The target was a bacterial 2'-5' RNA ligase family protein.

Target sequence: MKIKFNPETVTLILEIDNKAIDLNIKRIEAEKLDLLEKKEFHFTIIGSKTGEEILKSLENLSKIKRNEILDKIRKTSELINWIVNPENNFYYLENSYNNPNTIFEKRKSIIQVVTIDKINEFYEKLNSLLKKQFEVPFPHITLFTNSTREETKLRWIGIYSKRHFEELNPKDI

Starting minibinder sequence: QDAGLTDEERRREFRRLRRAARDRLERYPDKGGPDAEIGRQFLEGLDGDDPDAADDPLALPDLRILLEMLA

This is the structural model for those sequences.
Amino acid sequence: MKIKFNPETVTLILEIDNKAIDLNIKRIEAEKLDLLEKKEFHFTIIGSKTGEEILKSLENLSKIKRNEILDKIRKTSELINWIVNPENNFYYLENSYNNPNTIFEKRKSIIQVVTIDKINEFYEKLNSLLKKQFEVPFPHITLFTNSTREETKLRWIGIYSKRHFEELNPKDI
Amino acid sequence: QDAGLTDEERRREFRRLRRAARDRLERYPDKGGPDAEIGRQFLEGLDGDDPDAADDPLALPDLRILLEMLA
């Protein structure tokens, strides 16, 4: 796994070798649902929503102090030996997204639930550093996606917490 | 138009406009109205676990339309 931290967005992902992913488990179901397999796989530790909240919490600091904090976040993540364990739990998700110009878009995905052993420890350190409580993301990996809007490259459904996951009305697959 | 932007310029503009849209929604007078709901749902669709909504060719045009709607 490769740790990828983007200081401009304050996003943190764990990139996975494609060979470590068994797509055959749900390939038939994905084909029936007109889903496309992803070409790149990762686990999200800090998603774009939480990253924006972190940036907002730092907006009144000098550029030097902000960069020191972001560097501490990166170094903290690099010191963790990340261990991710896939579960035998797969879900189908749908969500709808709108364009202000009345273009309706539906996205579909199949996800696999995972555990990430050190994620709570990381968030404890993050919260202490930033003096604010950030919500731990729902650990998962997206395997298959599609969108009804062919012109966009956006295929994913963001999942920001266990509560948000439940609100999406996931179906066992 | 956005056709003359480098990849770095496009990503920077995307982040600027996305922040501007979120700030305008936060201050929007009718937070329960249909325009605010469209804006929240649209911005949620840009917030991904994948690295680069900014690389989507529709990202900047859609954000500019949203900001006009919320003006």

All structures and outcomes described here were computed, and none was confirmed by experiment.

The first step, R19N + D56H in the binder, came out behind the starting design in the prediction. R19, in the first helix, had formed a salt bridge with target E52, while loop residue D56 had hydrogen-bonded to target T152 and the K153 backbone. The variant could not be placed reliably on the target, so its new contacts were unknown.

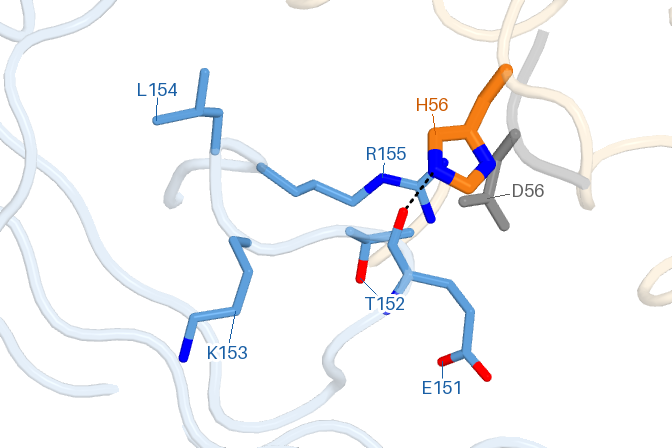
D56H near target residues E151 to R155, with the old side chain in gray, the new one in orange and the target's residues in blue. These views use one predicted model apiece and draw its polar contacts as dashes; the text follows the consensus of the predictions, so the two can differ.

With R22K + F42T + P57R, the modelled interaction got weaker. Lysine preserved position 22's salt bridge to target E52. Threonine, in the second helix, still lay against target N99 and P100 and added a hydrogen bond to the N98 backbone. R57 only grazed target E151, whereas proline had rested on K153. Losing that packing, or binder R19's salt bridge, may have outweighed the gains.

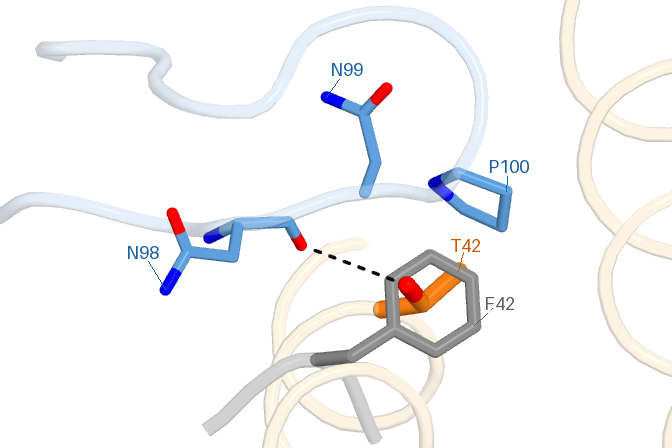
F42T beside target N98, N99 and P100.

R15V + F42H came out ahead in the prediction and became the running best. Valine gave up a salt bridge to target E8 but packed against target T9 and L55. Histidine retained phenylalanine's contacts with target N99 and P100 and hydrogen-bonded to the N98 backbone. Threonine had made that bond too, so the ring or the valine's nonpolar contact may have mattered more.

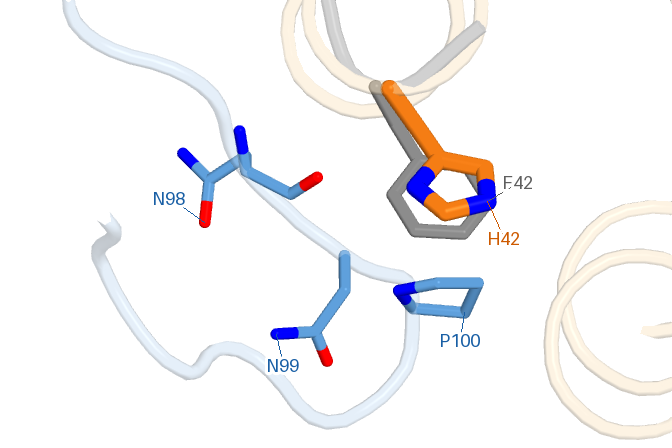
F42H beside target N98, N99 and P100.

R11K + L46I + L58Y fell behind the running best in the prediction. K11 still touched target E8 and reached N6, position 46 remained marginal, and Y58, in the third helix, hydrogen-bonded to target E151. However, binder G48 and D49 lost backbone hydrogen bonds to target S48, H42 and T44, suggesting a less well-seated loop.

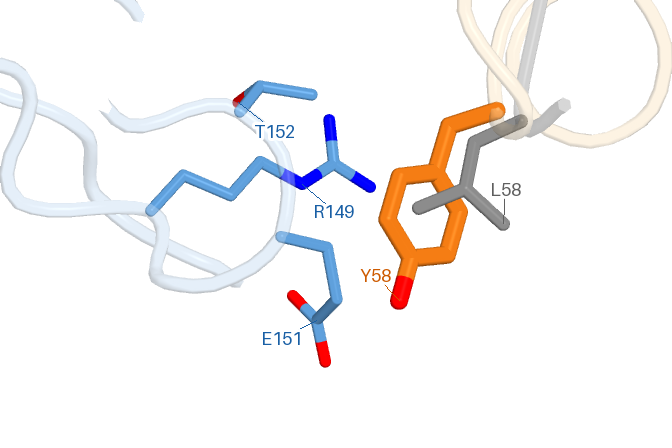
L58Y with target R149, E151 and T152.

The modelled interaction got stronger with D49G + D62E + M69R, and all three mutations were carried forward. In the third helix, the longer E62 kept its salt bridge to target R149 and also reached R155. R69 hydrogen-bonded to the target P100 backbone, where methionine had made no lasting contact. Glycine surrendered D49's bonds to target H42, T44, H140 and I159. The new polar contacts, perhaps helped by a more flexible loop, apparently compensated.

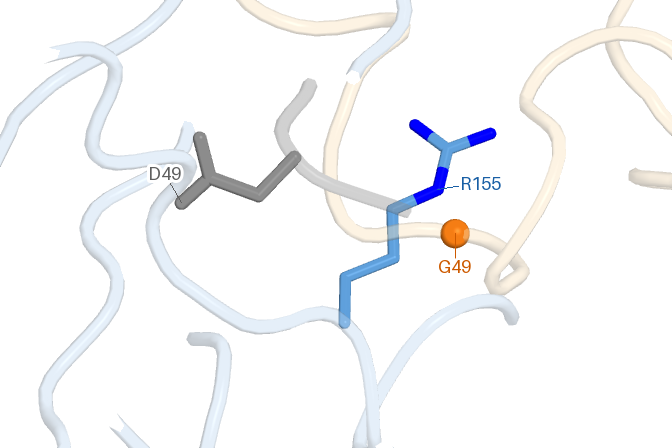
D49G near target R155, with the old binder superimposed on the new pose.

R11E + R18I came out far behind in the prediction. Both arginines, in the first helix, had paired with target acids: R11 with E8, and R18 with E52. E11 bridged to target K4 instead, I18 made no stable contact, and the binder shifted, parting its V15 from target L55. Removing positive charge opposite these acids probably unsettled the helix.

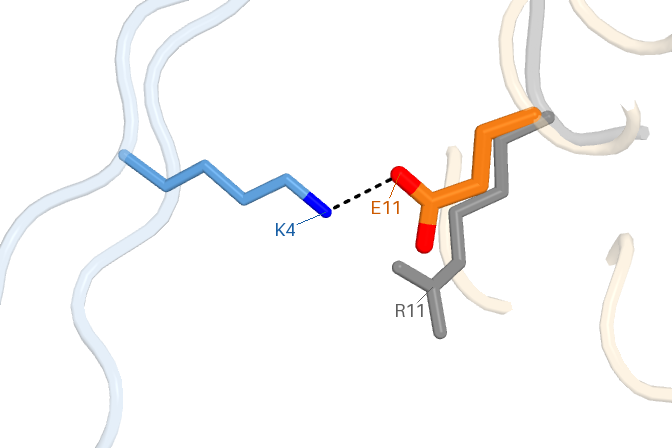
R11E near target K4, with the old binder superimposed on the new pose.

I38T + Q41H weakened the modelled interaction. Both original second-helix residues had packed against target N98, and Q41 had also hydrogen-bonded to it. Their replacements merely brushed it, suggesting that the shorter threonine and stiffer histidine could not reproduce the fit.

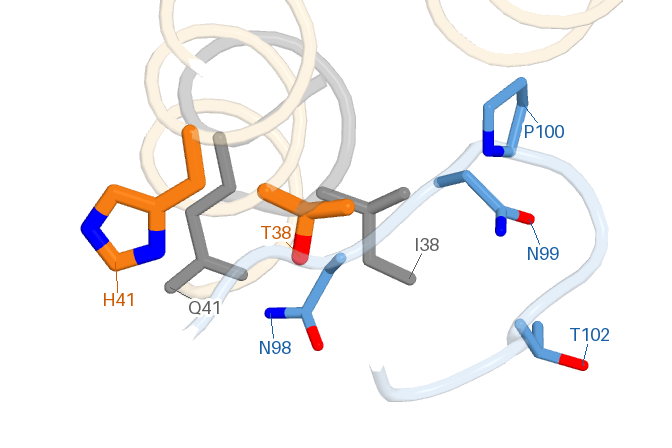
Q41H and I38T near target N98, N99, P100 and T102.

L5M + D23E + G45Y came out ahead in the prediction and became the new running best. Positions 5 and 23 had no persistent target contact before or after. G45, in the second helix, had offered only a backbone hydrogen bond to target R107, whereas tyrosine packed against both Y97 and R107 and hydrogen-bonded to the latter. An aromatic ring suits such neighbours, making G45Y the likeliest contributor, although it was not tested alone.

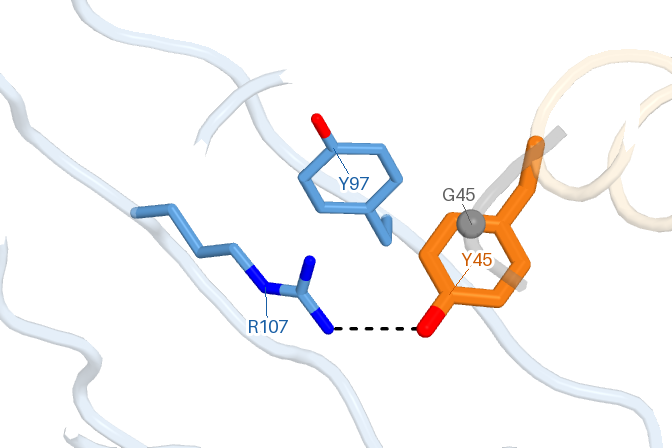
G45Y with target Y97 and R107.

The modelled interaction became much weaker with E62P + L66M + R69Y. Proline still touched target P100 but lost the salt bridge to R149, and may have distorted the third helix. Neither M66 nor Y69 maintained its predecessor's contact with P100, so this helix lost much of its hold on the target loop.

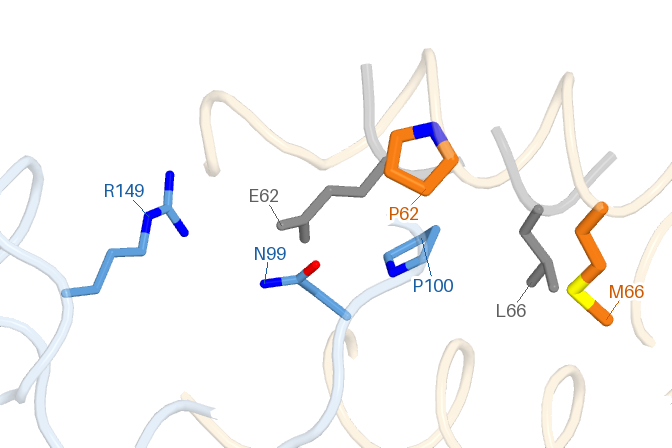
E62P and L66M near target N99, P100 and R149.

E8Y + G48S + D50Q also finished far behind in the prediction. Tyrosine removed a like-charge pairing between binder E8 and target E8, and serine packed on target G158, both seemingly harmless changes. In the binder loop, however, D50 had hydrogen-bonded to target H42, T44 and W156, and glutamine kept only the packing on W156. The loss of this network around a short carboxylate was the most plausible cause.

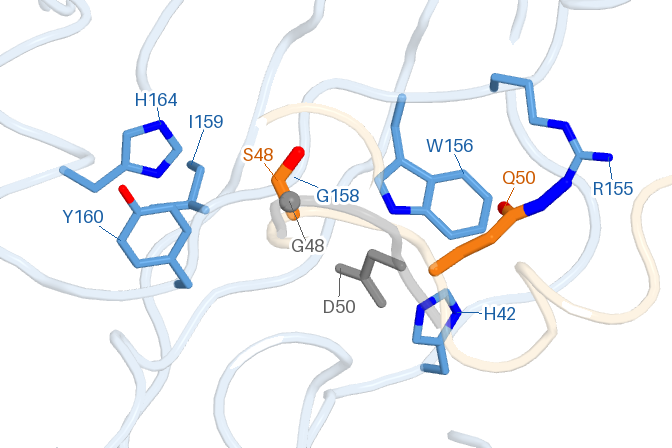
D50Q and G48S near target H42, R155, W156, G158 and Y160.

H42I + I65M left the modelled interaction much weaker. Binder H42 and I65 had both rested on target P100, from the second and third helices, and neither replacement held a contact. Nonpolar character alone therefore seemed insufficient around this proline, where shape probably mattered too.

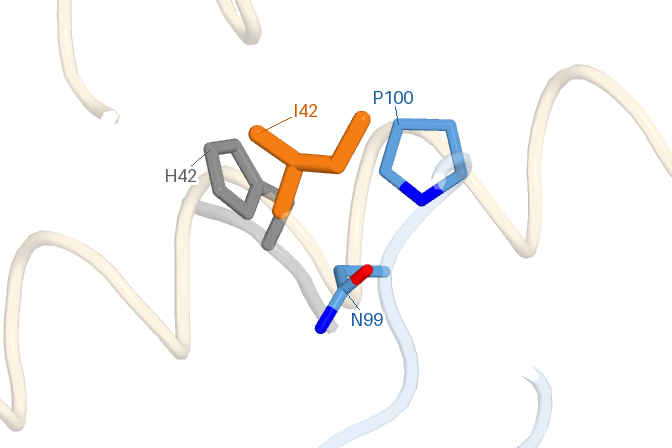
H42I near target N99 and P100.

E8D + I38V came out behind in the prediction. Aspartate remained close to the like-charged target E8 but no longer packed against it, while valine gained contact with target P100. Binder R12 replaced R11 as the salt-bridge partner of target E8. These small exchanges did not clearly explain the result.

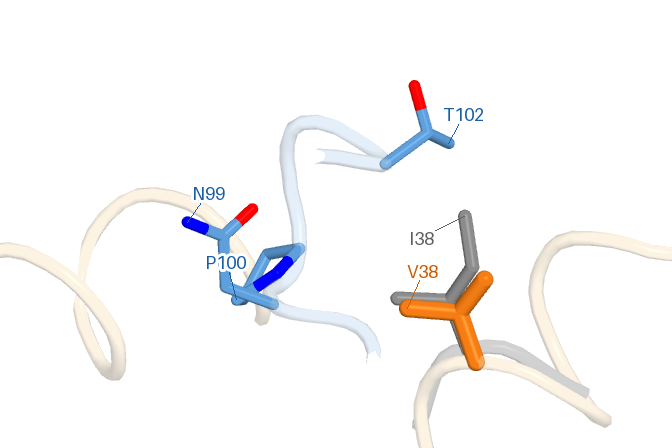
I38V near target N99, P100 and T102.

With Y45A + P51Y + I65E, the modelled interaction weakened. Alanine still touched target Y97 but lost R107, and the charged E65 no longer packed on target P100. In the loop, Y51 retained proline's contacts with target I13, H42 and W156, although binder D50 lost its bond to target T44. The result was consistent with a useful role for Y45, without isolating it.

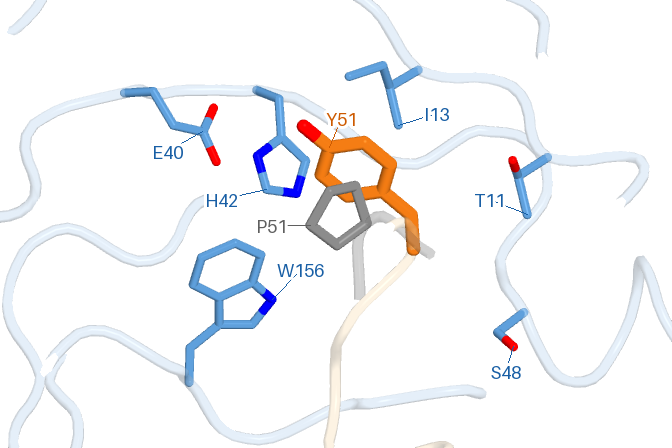
P51Y among target T11, I13, E40, H42, S48 and W156.

R22Q + L46N + A53G landed far behind in the prediction. Glutamine reduced the salt bridge with target E52 to a neutral hydrogen bond. N46 made a backbone hydrogen bond to target R107 while binder Y45 lost its hold there, and G53 preserved alanine's backbone bond to target S48. The lost charge pair and the disturbed tyrosine were both plausible causes.

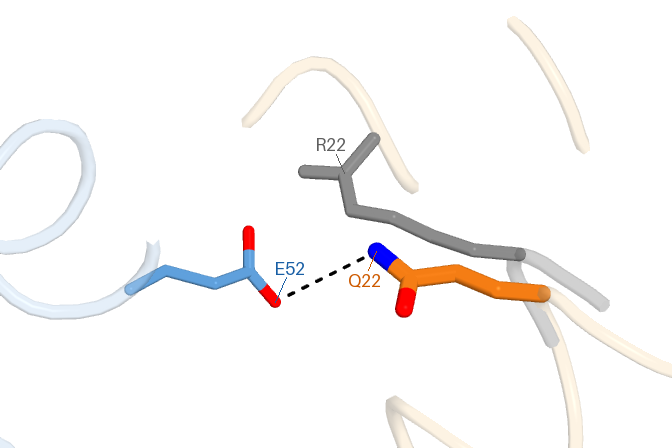
R22Q opposite target E52.

R19S + P51G + R69I came out about level in the prediction, and the running best was retained. R19 had only skimmed target E59, so serine had little to lose. Glycine exchanged proline's packing on target I13, H42 and W156 for a backbone hydrogen bond to T44. Isoleucine kept contact with target P100 without arginine's hydrogen bond. Gains and losses may have balanced.

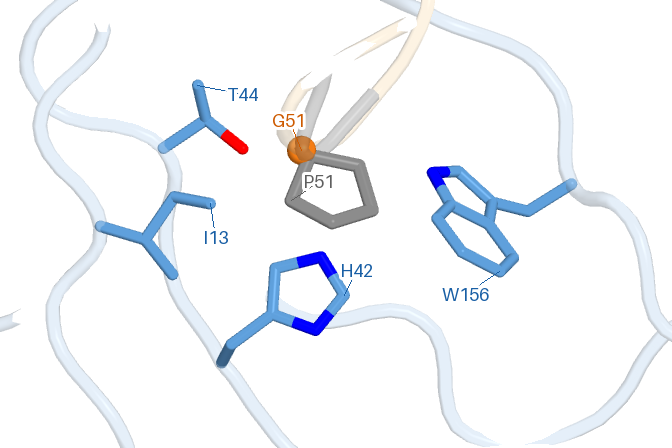
P51G near target I13, H42, T44 and W156.

The modelled interaction got much weaker with R19K + R22N + I65L. K19 made no lasting contact, while leucine still packed on target P100 and added N101. The short, neutral N22 hardly reached target E52, making the lost salt bridge the leading explanation, as it may have been with R22Q.

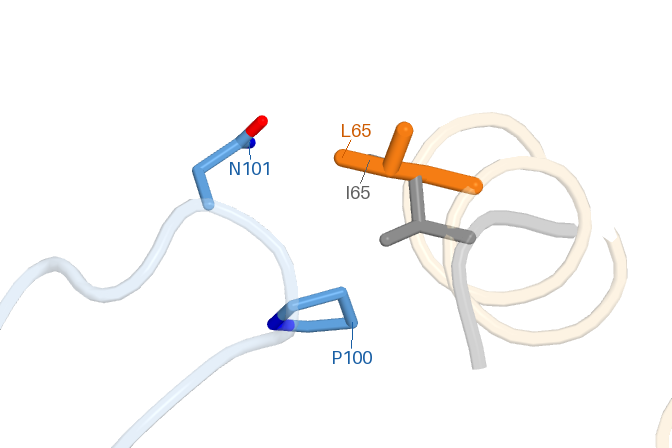
I65L beside target P100 and N101.

R11Y + R19K + E62Q left the modelled interaction essentially unchanged and was not carried forward. Tyrosine kept the packing on target N6, E8 and T9, while binder R12 took over the salt bridge to E8. K19 paired with target E59, and Q62 packed on target N99 and P100 without bridging to R149. The original charges at binder positions 11 and 62 thus appeared replaceable in this combination.

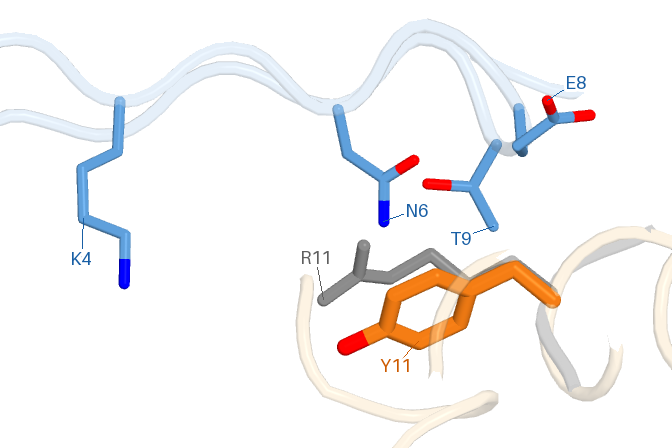
R11Y with target K4, N6, E8 and T9.

The best design overall was the one from the eighth step, carrying L5M + R15V + D23E + F42H + G45Y + D49G + D62E + M69R. It came out far ahead of the starting design in the prediction, with a confidently modelled interface.

Final sequence: QDAGMTDEERRREFVRLRRAARERLERYPDKGGPDAEIGRQHLEYLDGGDPDAADDPLALPELRILLERLA

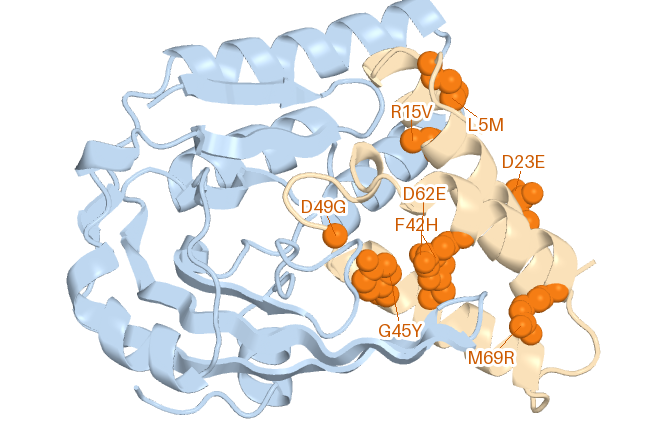
The final complex, with the target in pale blue, the binder in pale orange and the side chains that differ from the start as orange spheres.

Taken together, the predictions favored a binder whose first helix presented long, positive side chains at 18 and 22 to target E52, with valine at 15 against target T9 and L55. Binder position 11 appeared to accept arginine or tyrosine beside target E8. In the second helix, they favored Q41 against target N98, histidine at 42 against P100, and tyrosine at 45 against Y97 and R107. The preferred loop had glycine at 49 and a short aspartate at 50, bonded to target H42, T44 and W156. The third helix did best when I65, L66 and arginine or isoleucine at 69 covered target P100, with glutamate or glutamine at 62.

The predictions disfavored designs that neutralized binder position 18 or 22, placed an acid at 11 or 65, replaced D50, put proline at 62, or loosened the packing around target P100. Because every step combined mutations, these preferences remained inferences about the individual positions.